The target is kinetochore protein Spc25 from the montium subgroup.

Target sequence: MTQKDINVVLLNYHNRLQRMYDKQNSMELRERRLTKEVSKIQDNFMAIKEACMEQQRDCKVQKVLRQRRHEMEERVAFEKLLAEELEDTRQRNLSMSEQLKQQRSQKRQISNELMDCIHTLKETTGIYLKQEALPARVQGVVARTGTNCDQWIPFDLGATDTEGFESLFQTLQNANVDVEKWRQLVSLAADFSTTESRSSTTPRKDDAKCIPIIEIDLTSPPNQV

Starting minibinder sequence: MDKIELVKMMIIIIVFLLIYLEYLYANGLISEEEYNKYAKILEERLKKLEKELIEEIEKEKKS

Predicted structure:
């Protein structure tokens, strides 16, 4: 082997080695670029993921807050409705209580006037009406003054037996009739008529004060639908 | 006692008073002027009681 042959081999070896270094450097640069790009992509992916999770969290909170506000508004509206119904019920109860009080007063007044008429009829004619038999039967006794003793003549008449009523008065003695007390009885009937004018002659007088009475449905059925 | 029964009792009493009024006039115990005056008062009361009775019956039917 000559020195020239050794030099050619060394040159070929150096050239091959240089191509290997160039290829290796190229591959290292490519690997660093790819590693850097992958790292950038990973960083971008993580940043996007964190932003999405933050946005999703804020959206859920806003949905919950909107739902709670809506629920609160519905509750407030429902409480208003209940308060109105309670007030309406209270007003109906007050009107019903006033109607009942008025009805009891009217019944007491009629009862007192009835008792006054029965008492006065007894005093003017001697006719004792049995109130317990009314209105089904007109029962009682007529007290007459006889020559030696009082007479008590029983009667029992139908409520519509006006001929029986006429016959009853025919049994009266003129001396037993007290015309002045009869005038008092008719004056009582006139006061009776005056008492009734409040309801009949003044067309309800409800227009200012008693308006809610007409709207009070005492039957208040739950099935009005 | 309910109101319908009380009104019925009052109607009967008013009819009794009207017949008594006729008896008084027939026996010369009151004048024709007094008869006409009091007959008008009692008849007006009777009409009101009859109306009230009808109204109470209809009110009971509705309830």
């Amino acid at each position: 082997m000559t020195q020239k042959d050794i030099n050619v081999v060394l040159l070929n070896y150096h050239n091959r080695l240089q191509r290997m270094y160039d290829k290796q450097n190229s591959m290292e640069l490519r690997e660093r670029r790819l590693t850097k790009e992958v790292s950038k992509i990973q960083d971008n992916f993580m940043a996007i993921k964190e932003a999405c999770m933050e946005q999703q969290r804020d959206c859920k909170v806003q949905k919950v807050l909107r739902q709670r506000r809506h629920e609160m508004e519905e509750r407030v509206a429902f409480e208003k409705l209940l308060a109105e119904e309670l007030e309406d019920t209270r007003q109906r109860n007050l009107s019903m209580s006033e109607q009942l009080k008025q009805q009891r007063s009217q019944k007491r007044q009629i009862s007192n006037e009835l008792m006054d008429c029965i008492h006065t009829l007894k005093e003017t004619t001697g006719i004792y009406l049995k109130q317990e038999a009314l209105p089904a039967r007109v029962q009682g006794v007529v007290a007459r003054t006889g020559t030696n003793c009082d007479q008590w003549i029983p009667f029992d008449l139908g409520a519509t037996d006006t001929e029986g009523f006429e016959s009853l008065f025919q049994t009266l003695q003129n001396a037993n009739v007290d015309v002045e007390k009869w005038r008092q009885l008719v004056s009582l009937a006139a006061d009776f008529s005056t008492t009734e004018s409040r309801s009949s002659t003044t067309p309800r007088k409800d227009d200012a004060k008693c308006i809610p009475i007409i709207e009070i449905d005492l039957t208040s059925p739950p099935n009005q639908v | 006692m309910d109101k319908i029964e009380l009104v019925k009792m009052m109607i009967i009493i008013i009819v009794f008073l009207l017949i008594y009024l006729e008896y008084l006039y027939a026996n010369g115990l009151i004048s024709e002027e007094e008869y006409n005056k009091y007959a008008k008062i009692l008849e007006e009361r009777l009409k009101k009681l009859e109306k009230e009775l009808i109204e109470e019956i209809e009110k009971e039917k509705k309830s």

All structures and binding outcomes described here are computed, not measured.

## Variant 1: Leu21Phe/Arg45Met

Binder Leu21, in helix 1, rests against target Trp182, and Arg45, in helix 2, against target Phe192. Predicted binding is greatly reduced, so the starting design remains the incumbent. The model cannot place this variant reliably, leaving no new contacts to interpret, and either swap could be responsible.

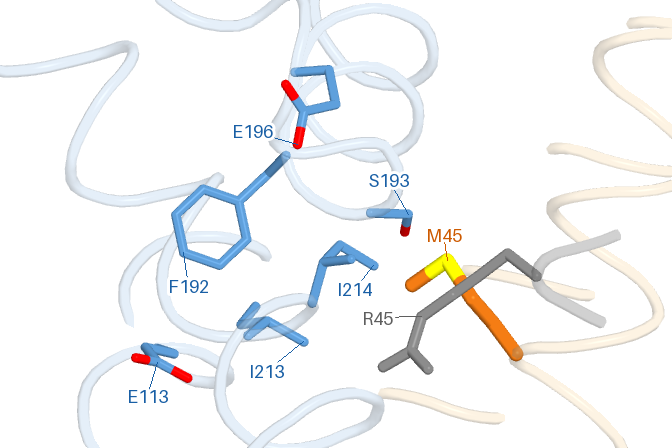
Arg45Met near target Glu113, Phe192 and Glu196, with the old side chain in gray, the new one in orange and target residues in blue. In every panel, a dashed line is a polar contact in that particular model; the text follows the consensus of the predictions, so the two can differ.

## Variant 2: Leu6Phe/Ile41Leu

Leu6 in binder helix 1 touches target Lys107 and Ser111, while Ile41 in helix 2 meets target Ala190. The variant comes out behind in the prediction and is dropped. Its position on the target is uncertain. Both swaps preserve hydrophobicity, so a change in size or shape may be the problem.

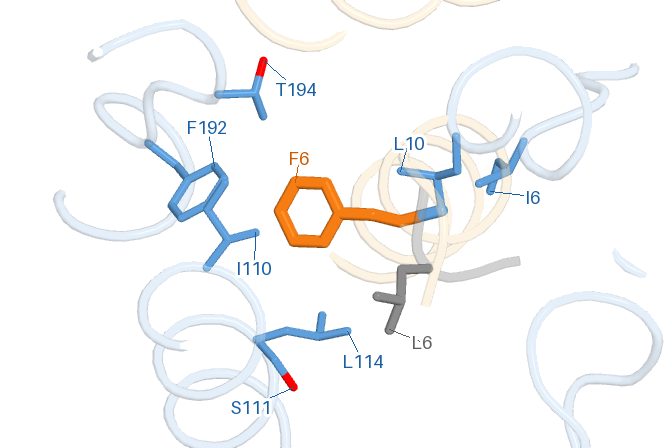
Leu6Phe with target Ile110, Ser111 and Leu114.

## Variant 3: Glu5Asn/Ile12Leu

Both helix 1 residues lie against a target loop, Glu5 at Pro135 and Ile12 at Leu134 and Pro135. The pair of swaps is expected to reduce affinity, and the incumbent stays. No dependable bound structure emerges, and the lost charge cannot be separated from the altered branching.

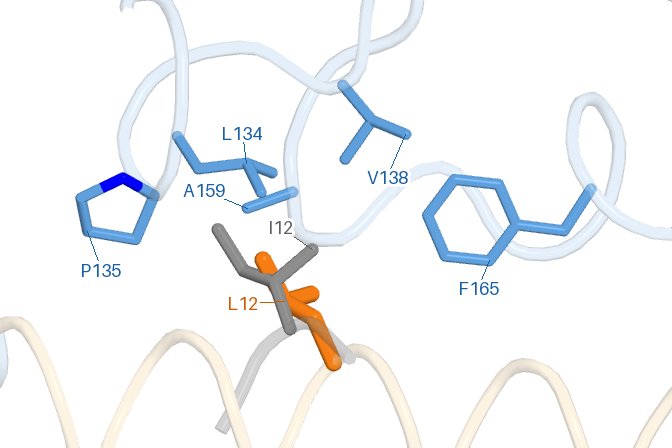
Ile12Leu with target Leu134, Pro135 and Val138.

## Variant 4: Leu24Lys/Glu34Ala

Leu24 in helix 1 contacts target Trp182, and Glu34 in helix 2 forms a salt bridge with target Arg183. This variant is expected to be a much weaker binder and is discarded. The model finds no convincing placement for it. Putting a charge at a hydrophobic contact and removing the bridging carboxylate are both plausible costs.

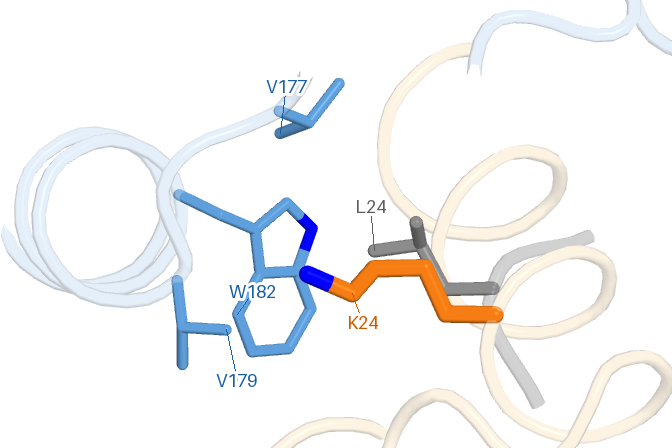
Leu24Lys with target Val177, Val179 and Trp182.

## Variant 5: Val15Ser

Val15 in helix 1 leans on target Phe165. Predicted binding is essentially unchanged, and the incumbent keeps valine. Serine makes no lasting target contact, while binder Ile12 picks up target Ala159 and binder Glu52 no longer sits near the like-charged target Glu196. The valine contact may be minor, or these changes may offset its loss.

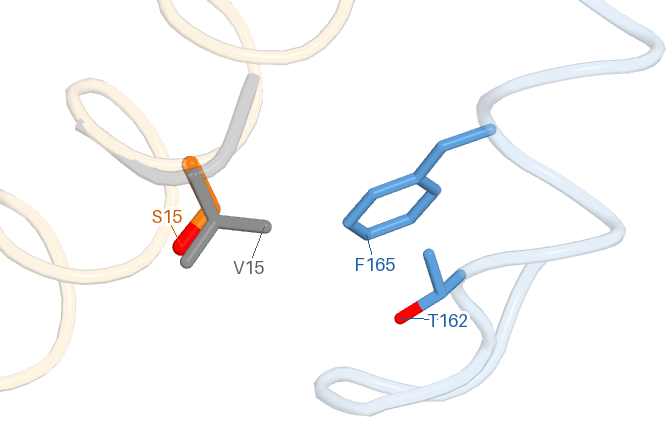
Val15Ser with target Thr162 and Phe165.

## Variant 6: Leu17Val

Leu17 in helix 1 sits against target Leu185. Predicted binding is greatly improved, and this variant becomes the incumbent.

Valine touches both Leu185 and Val186 of the target. Binder Ile13 and Ile14 now reach target Phe192, and binder Tyr20 gains a hydrogen bond to the backbone of target Thr124, although contacts with target Ser111, Thr162 and Val177 are lost elsewhere. The shorter side chain probably lets the helix settle more snugly, benefiting its neighbours.

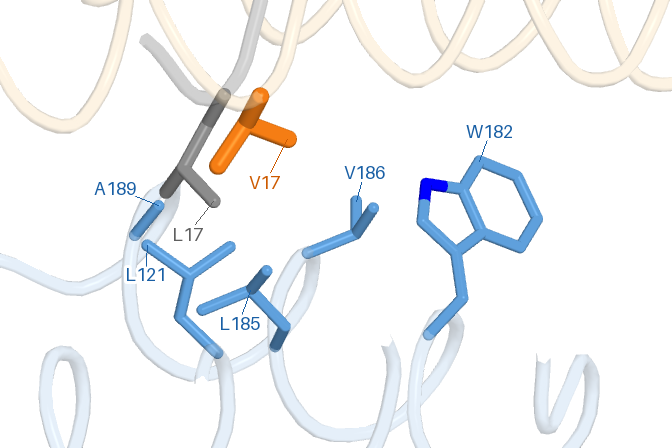
Leu17Val with target Leu121, Leu185 and Val186.

## Variant 7: Asn27Gln

Asn27, near the end of helix 1, only grazes target Asn174. By the model, the variant is less likely to bind, and it is set aside. Glutamine makes the same faint contact. Among other rearrangements, binder Ile13 and Ile14 lose target Phe192, and binder Phe16 loses target Leu129. Those losses may matter, but the local contacts do not explain the result.

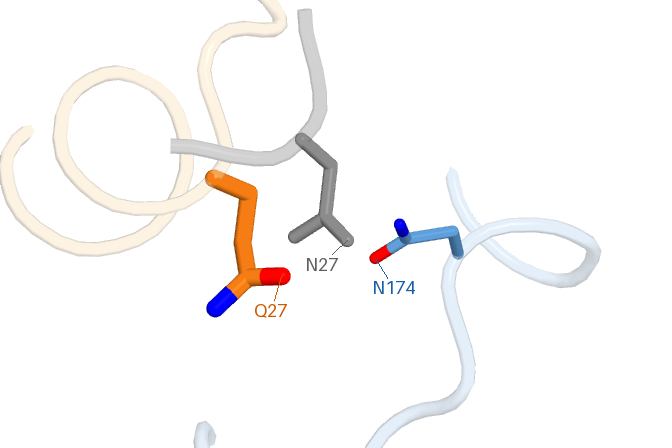
Asn27Gln with target Asn174.

## Variant 8: Ile19Trp/Tyr20Gln

In helix 1, Ile19 contacts target Phe165, Glu166 and Phe169. Its neighbour Tyr20 hydrogen-bonds to target Thr124, including its backbone, and nestles among target Thr125, Phe169, Val177 and Trp182. The variant falls far behind in the prediction and is not kept.

The binder shifts, with Trp19 retaining isoleucine's partners. Gln20 hydrogen-bonds to target Trp182 but loses Thr124 and Val177. Losing tyrosine's reach is a likely cause, though the bulkier residue at 19 could contribute.

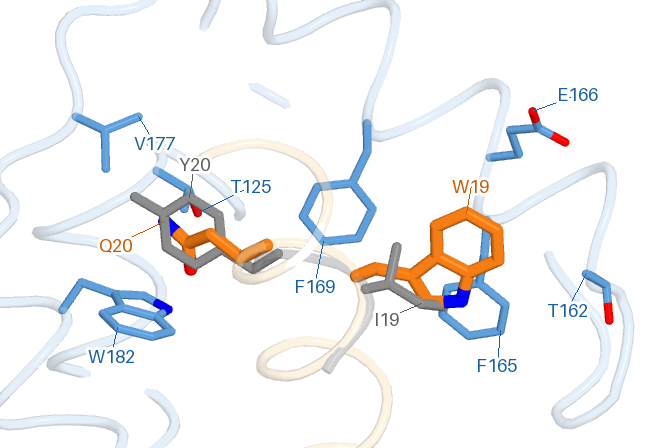
Ile19Trp/Tyr20Gln with target Thr125, Phe165, Phe169 and Trp182.

## Variant 9: Phe16Met/Arg45Lys

Phe16 in helix 1 occupies a hydrophobic patch formed by target Leu121, Leu129, Val138, Phe165, Leu168 and Phe169. In the incumbent's helix 2, Arg45 touches target Ala190 and hydrogen-bonds to the backbone of target Phe192. Together the swaps are expected to enhance affinity, and both are carried forward.

Met16 keeps target Leu129, Val138, Phe165 and Phe169. Lys45 preserves arginine's interactions and adds packing against Phe192. A flexible methionine may fit the patch more easily, or lysine may suit the loop better; the variant does not distinguish these.

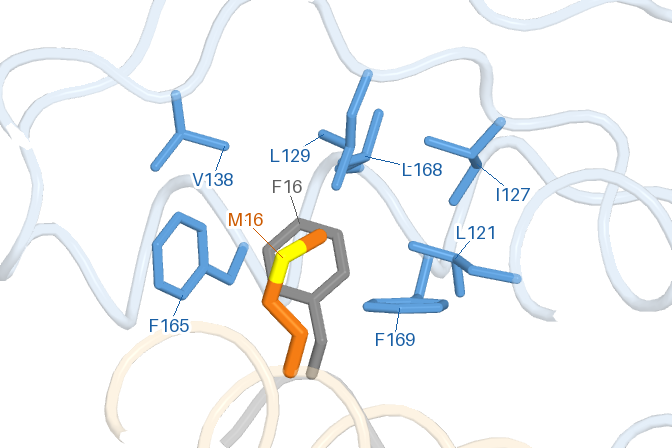
Phe16Met with target Leu129, Val138, Phe165 and Phe169.

## Variant 10: Tyr20Ile

Binder Tyr20 combines hydrogen bonding to target Thr124 with packing that includes target Phe169 and Trp182. With this swap alone, predicted binding is sharply reduced, so tyrosine stays. Isoleucine still meets target Thr125, Phe169 and Trp182 but loses Thr124 and Val177, and binder Met16 loses target Val138 and Phe165. Hydrophobicity alone appears unable to replace a long aromatic side chain with a hydroxyl tip.

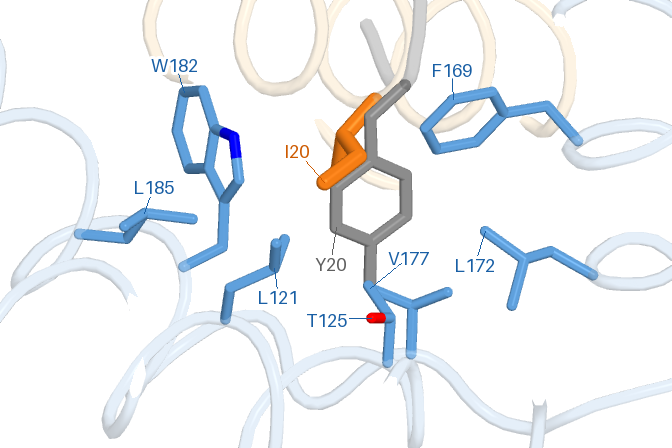
Tyr20Ile with target Thr125, Phe169, Val177 and Trp182.

## Variant 11: Tyr20Trp/Ile41Phe

Binder Tyr20 links to target Thr124, whereas Ile41 in helix 2 now only brushes target Ala190. The model makes this variant far less likely to bind, and the incumbent stands.

The binder moves, and Trp20 lies against target Thr125, Phe169, Trp182 and Leu185 without bonding to Thr124. Phe41 remains marginal. This suggests that aromaticity is not enough at position 20, although that swap is not isolated here.

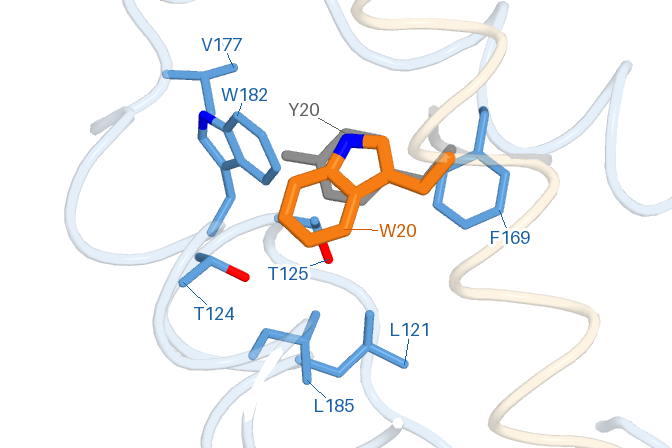
Tyr20Trp with target Thr124, Phe169, Trp182 and Leu185.

## Variant 12: Asn27Asp/Lys59Arg

Binder Asn27 lightly touches target Asn174, and Lys59 in helix 2 has no consistent target partner. The result is expected to be a weaker binder, and neither swap is adopted. Asp27 stays at the edge of Asn174, Arg59 skims target Arg16, and binder Met16 loses target Val138. These small differences offer no clear explanation.

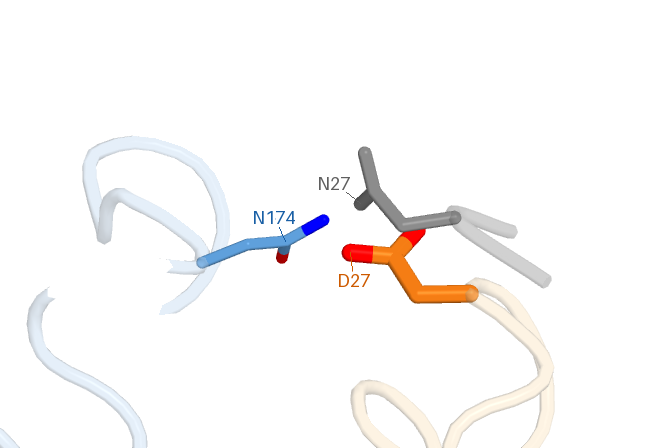
Asn27Asp with target Asn174.

## Variant 13: Val17Asn

In the incumbent, Val17 of helix 1 contacts target Leu185. The variant comes out about level in the prediction, so valine is retained. Asparagine gives up Leu185 and makes only glancing contact with target Cys117 and Leu121. Tolerance of a polar residue suggests that valine's advantage over leucine owes more to compactness than to hydrophobic contact.

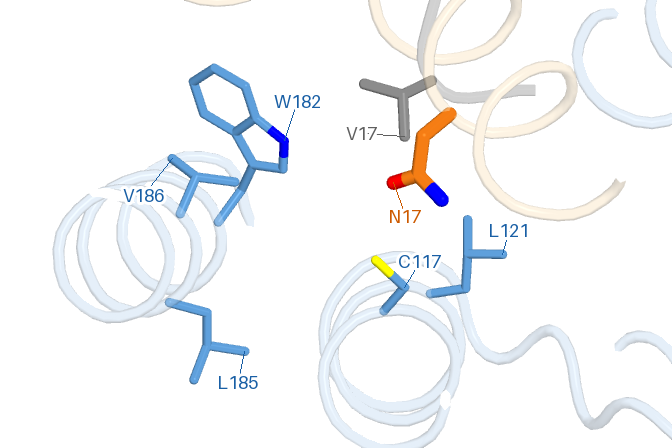
Val17Asn with target Cys117, Leu121 and Leu185.

## Variant 14: Ile19Tyr/Leu49Ile

Ile19 in helix 1 lies against target Thr162, Phe165, Glu166 and Phe169. Leu49 in helix 2 scarcely reaches target Phe192 and Thr194. Predicted binding is improved, making this the new incumbent.

Tyr19 keeps those partners except Thr162, and Ile49 settles against Phe192. Binder Lys3 and Glu52 gain hydrogen bonds to target Thr194, Lys3 through that residue's backbone. Closer engagement of this target loop may explain the gain, but neither swap can be credited alone.

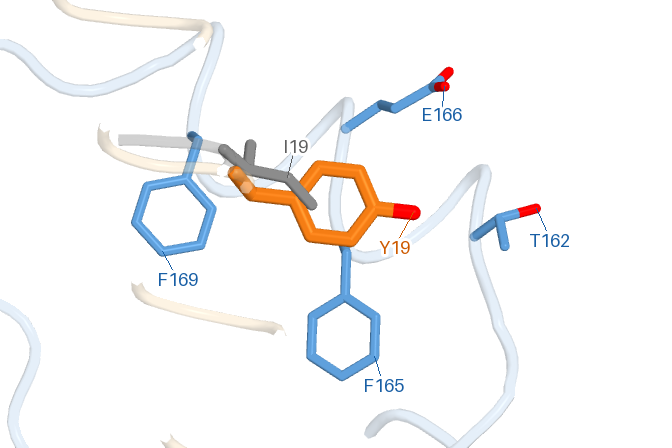
Ile19Tyr with target Thr162, Phe165, Glu166 and Phe169.

## Variant 15: Ile13Met/Tyr20Asp

In helix 1, Ile13 touches target Cys117 and Phe192. Tyr20 bonds to target Thr124 amid Thr125, Phe169, Leu172, Trp182 and Leu185. The swaps are expected to reduce affinity greatly and are rejected.

The binder repositions, and Met13 adds target Ile118, Leu121 and Leu129. Asp20 hydrogen-bonds to Trp182 but loses Thr124 and much of the ring's packing. A short, charged side chain in these largely nonpolar surroundings is probably costly, though methionine's effect is unresolved.

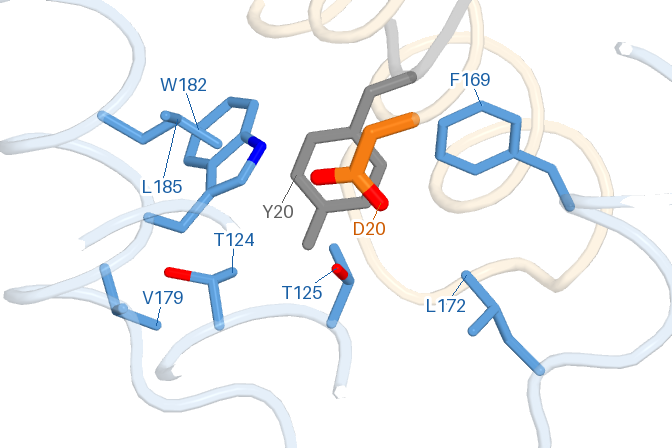
Tyr20Asp with target Thr124, Thr125, Phe169 and Trp182.

## Overall best design

Variant 14 is the best design and comes out far ahead of the start in the prediction. It carries Phe16Met/Leu17Val/Ile19Tyr/Arg45Lys/Leu49Ile.

Final sequence: MDKIELVKMMIIIIVMVLYYLEYLYANGLISEEEYNKYAKILEEKLKKIEKELIEEIEKEKKS

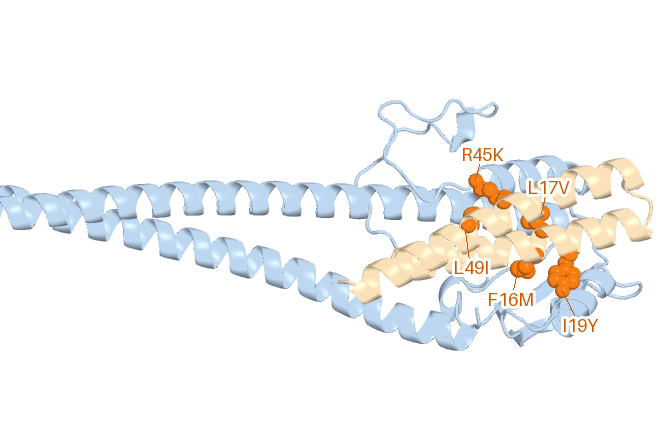
The final complex, with the target in pale blue, the binder in pale orange and side chains that differ from the start as orange spheres.

## What the target wants

The predictions favor a largely hydrophobic face on binder helix 1, anchored by Tyr20, which packs against target Phe169 and Trp182 while hydrogen-bonding to Thr124. They also favor a compact residue at binder position 17, with valine and asparagine about equal. Met16 and Tyr19 cover target Phe165 and Phe169, while Lys45 and Ile49 join Met10, Ile13 and Ile14 around target Phe192. Support for the swaps at 16, 19, 45 and 49 comes only from pairs.

Paired swaps also argue, less directly, for keeping binder Leu21 and Leu24 on target Trp182, the Glu34 salt bridge to target Arg183, Glu5 and Ile12 by target Pro135, and Leu6 by target Lys107. The model's clearest warnings are against replacing Tyr20 or restoring leucine at 17. Asn27 is also best left alone, despite its faint contact.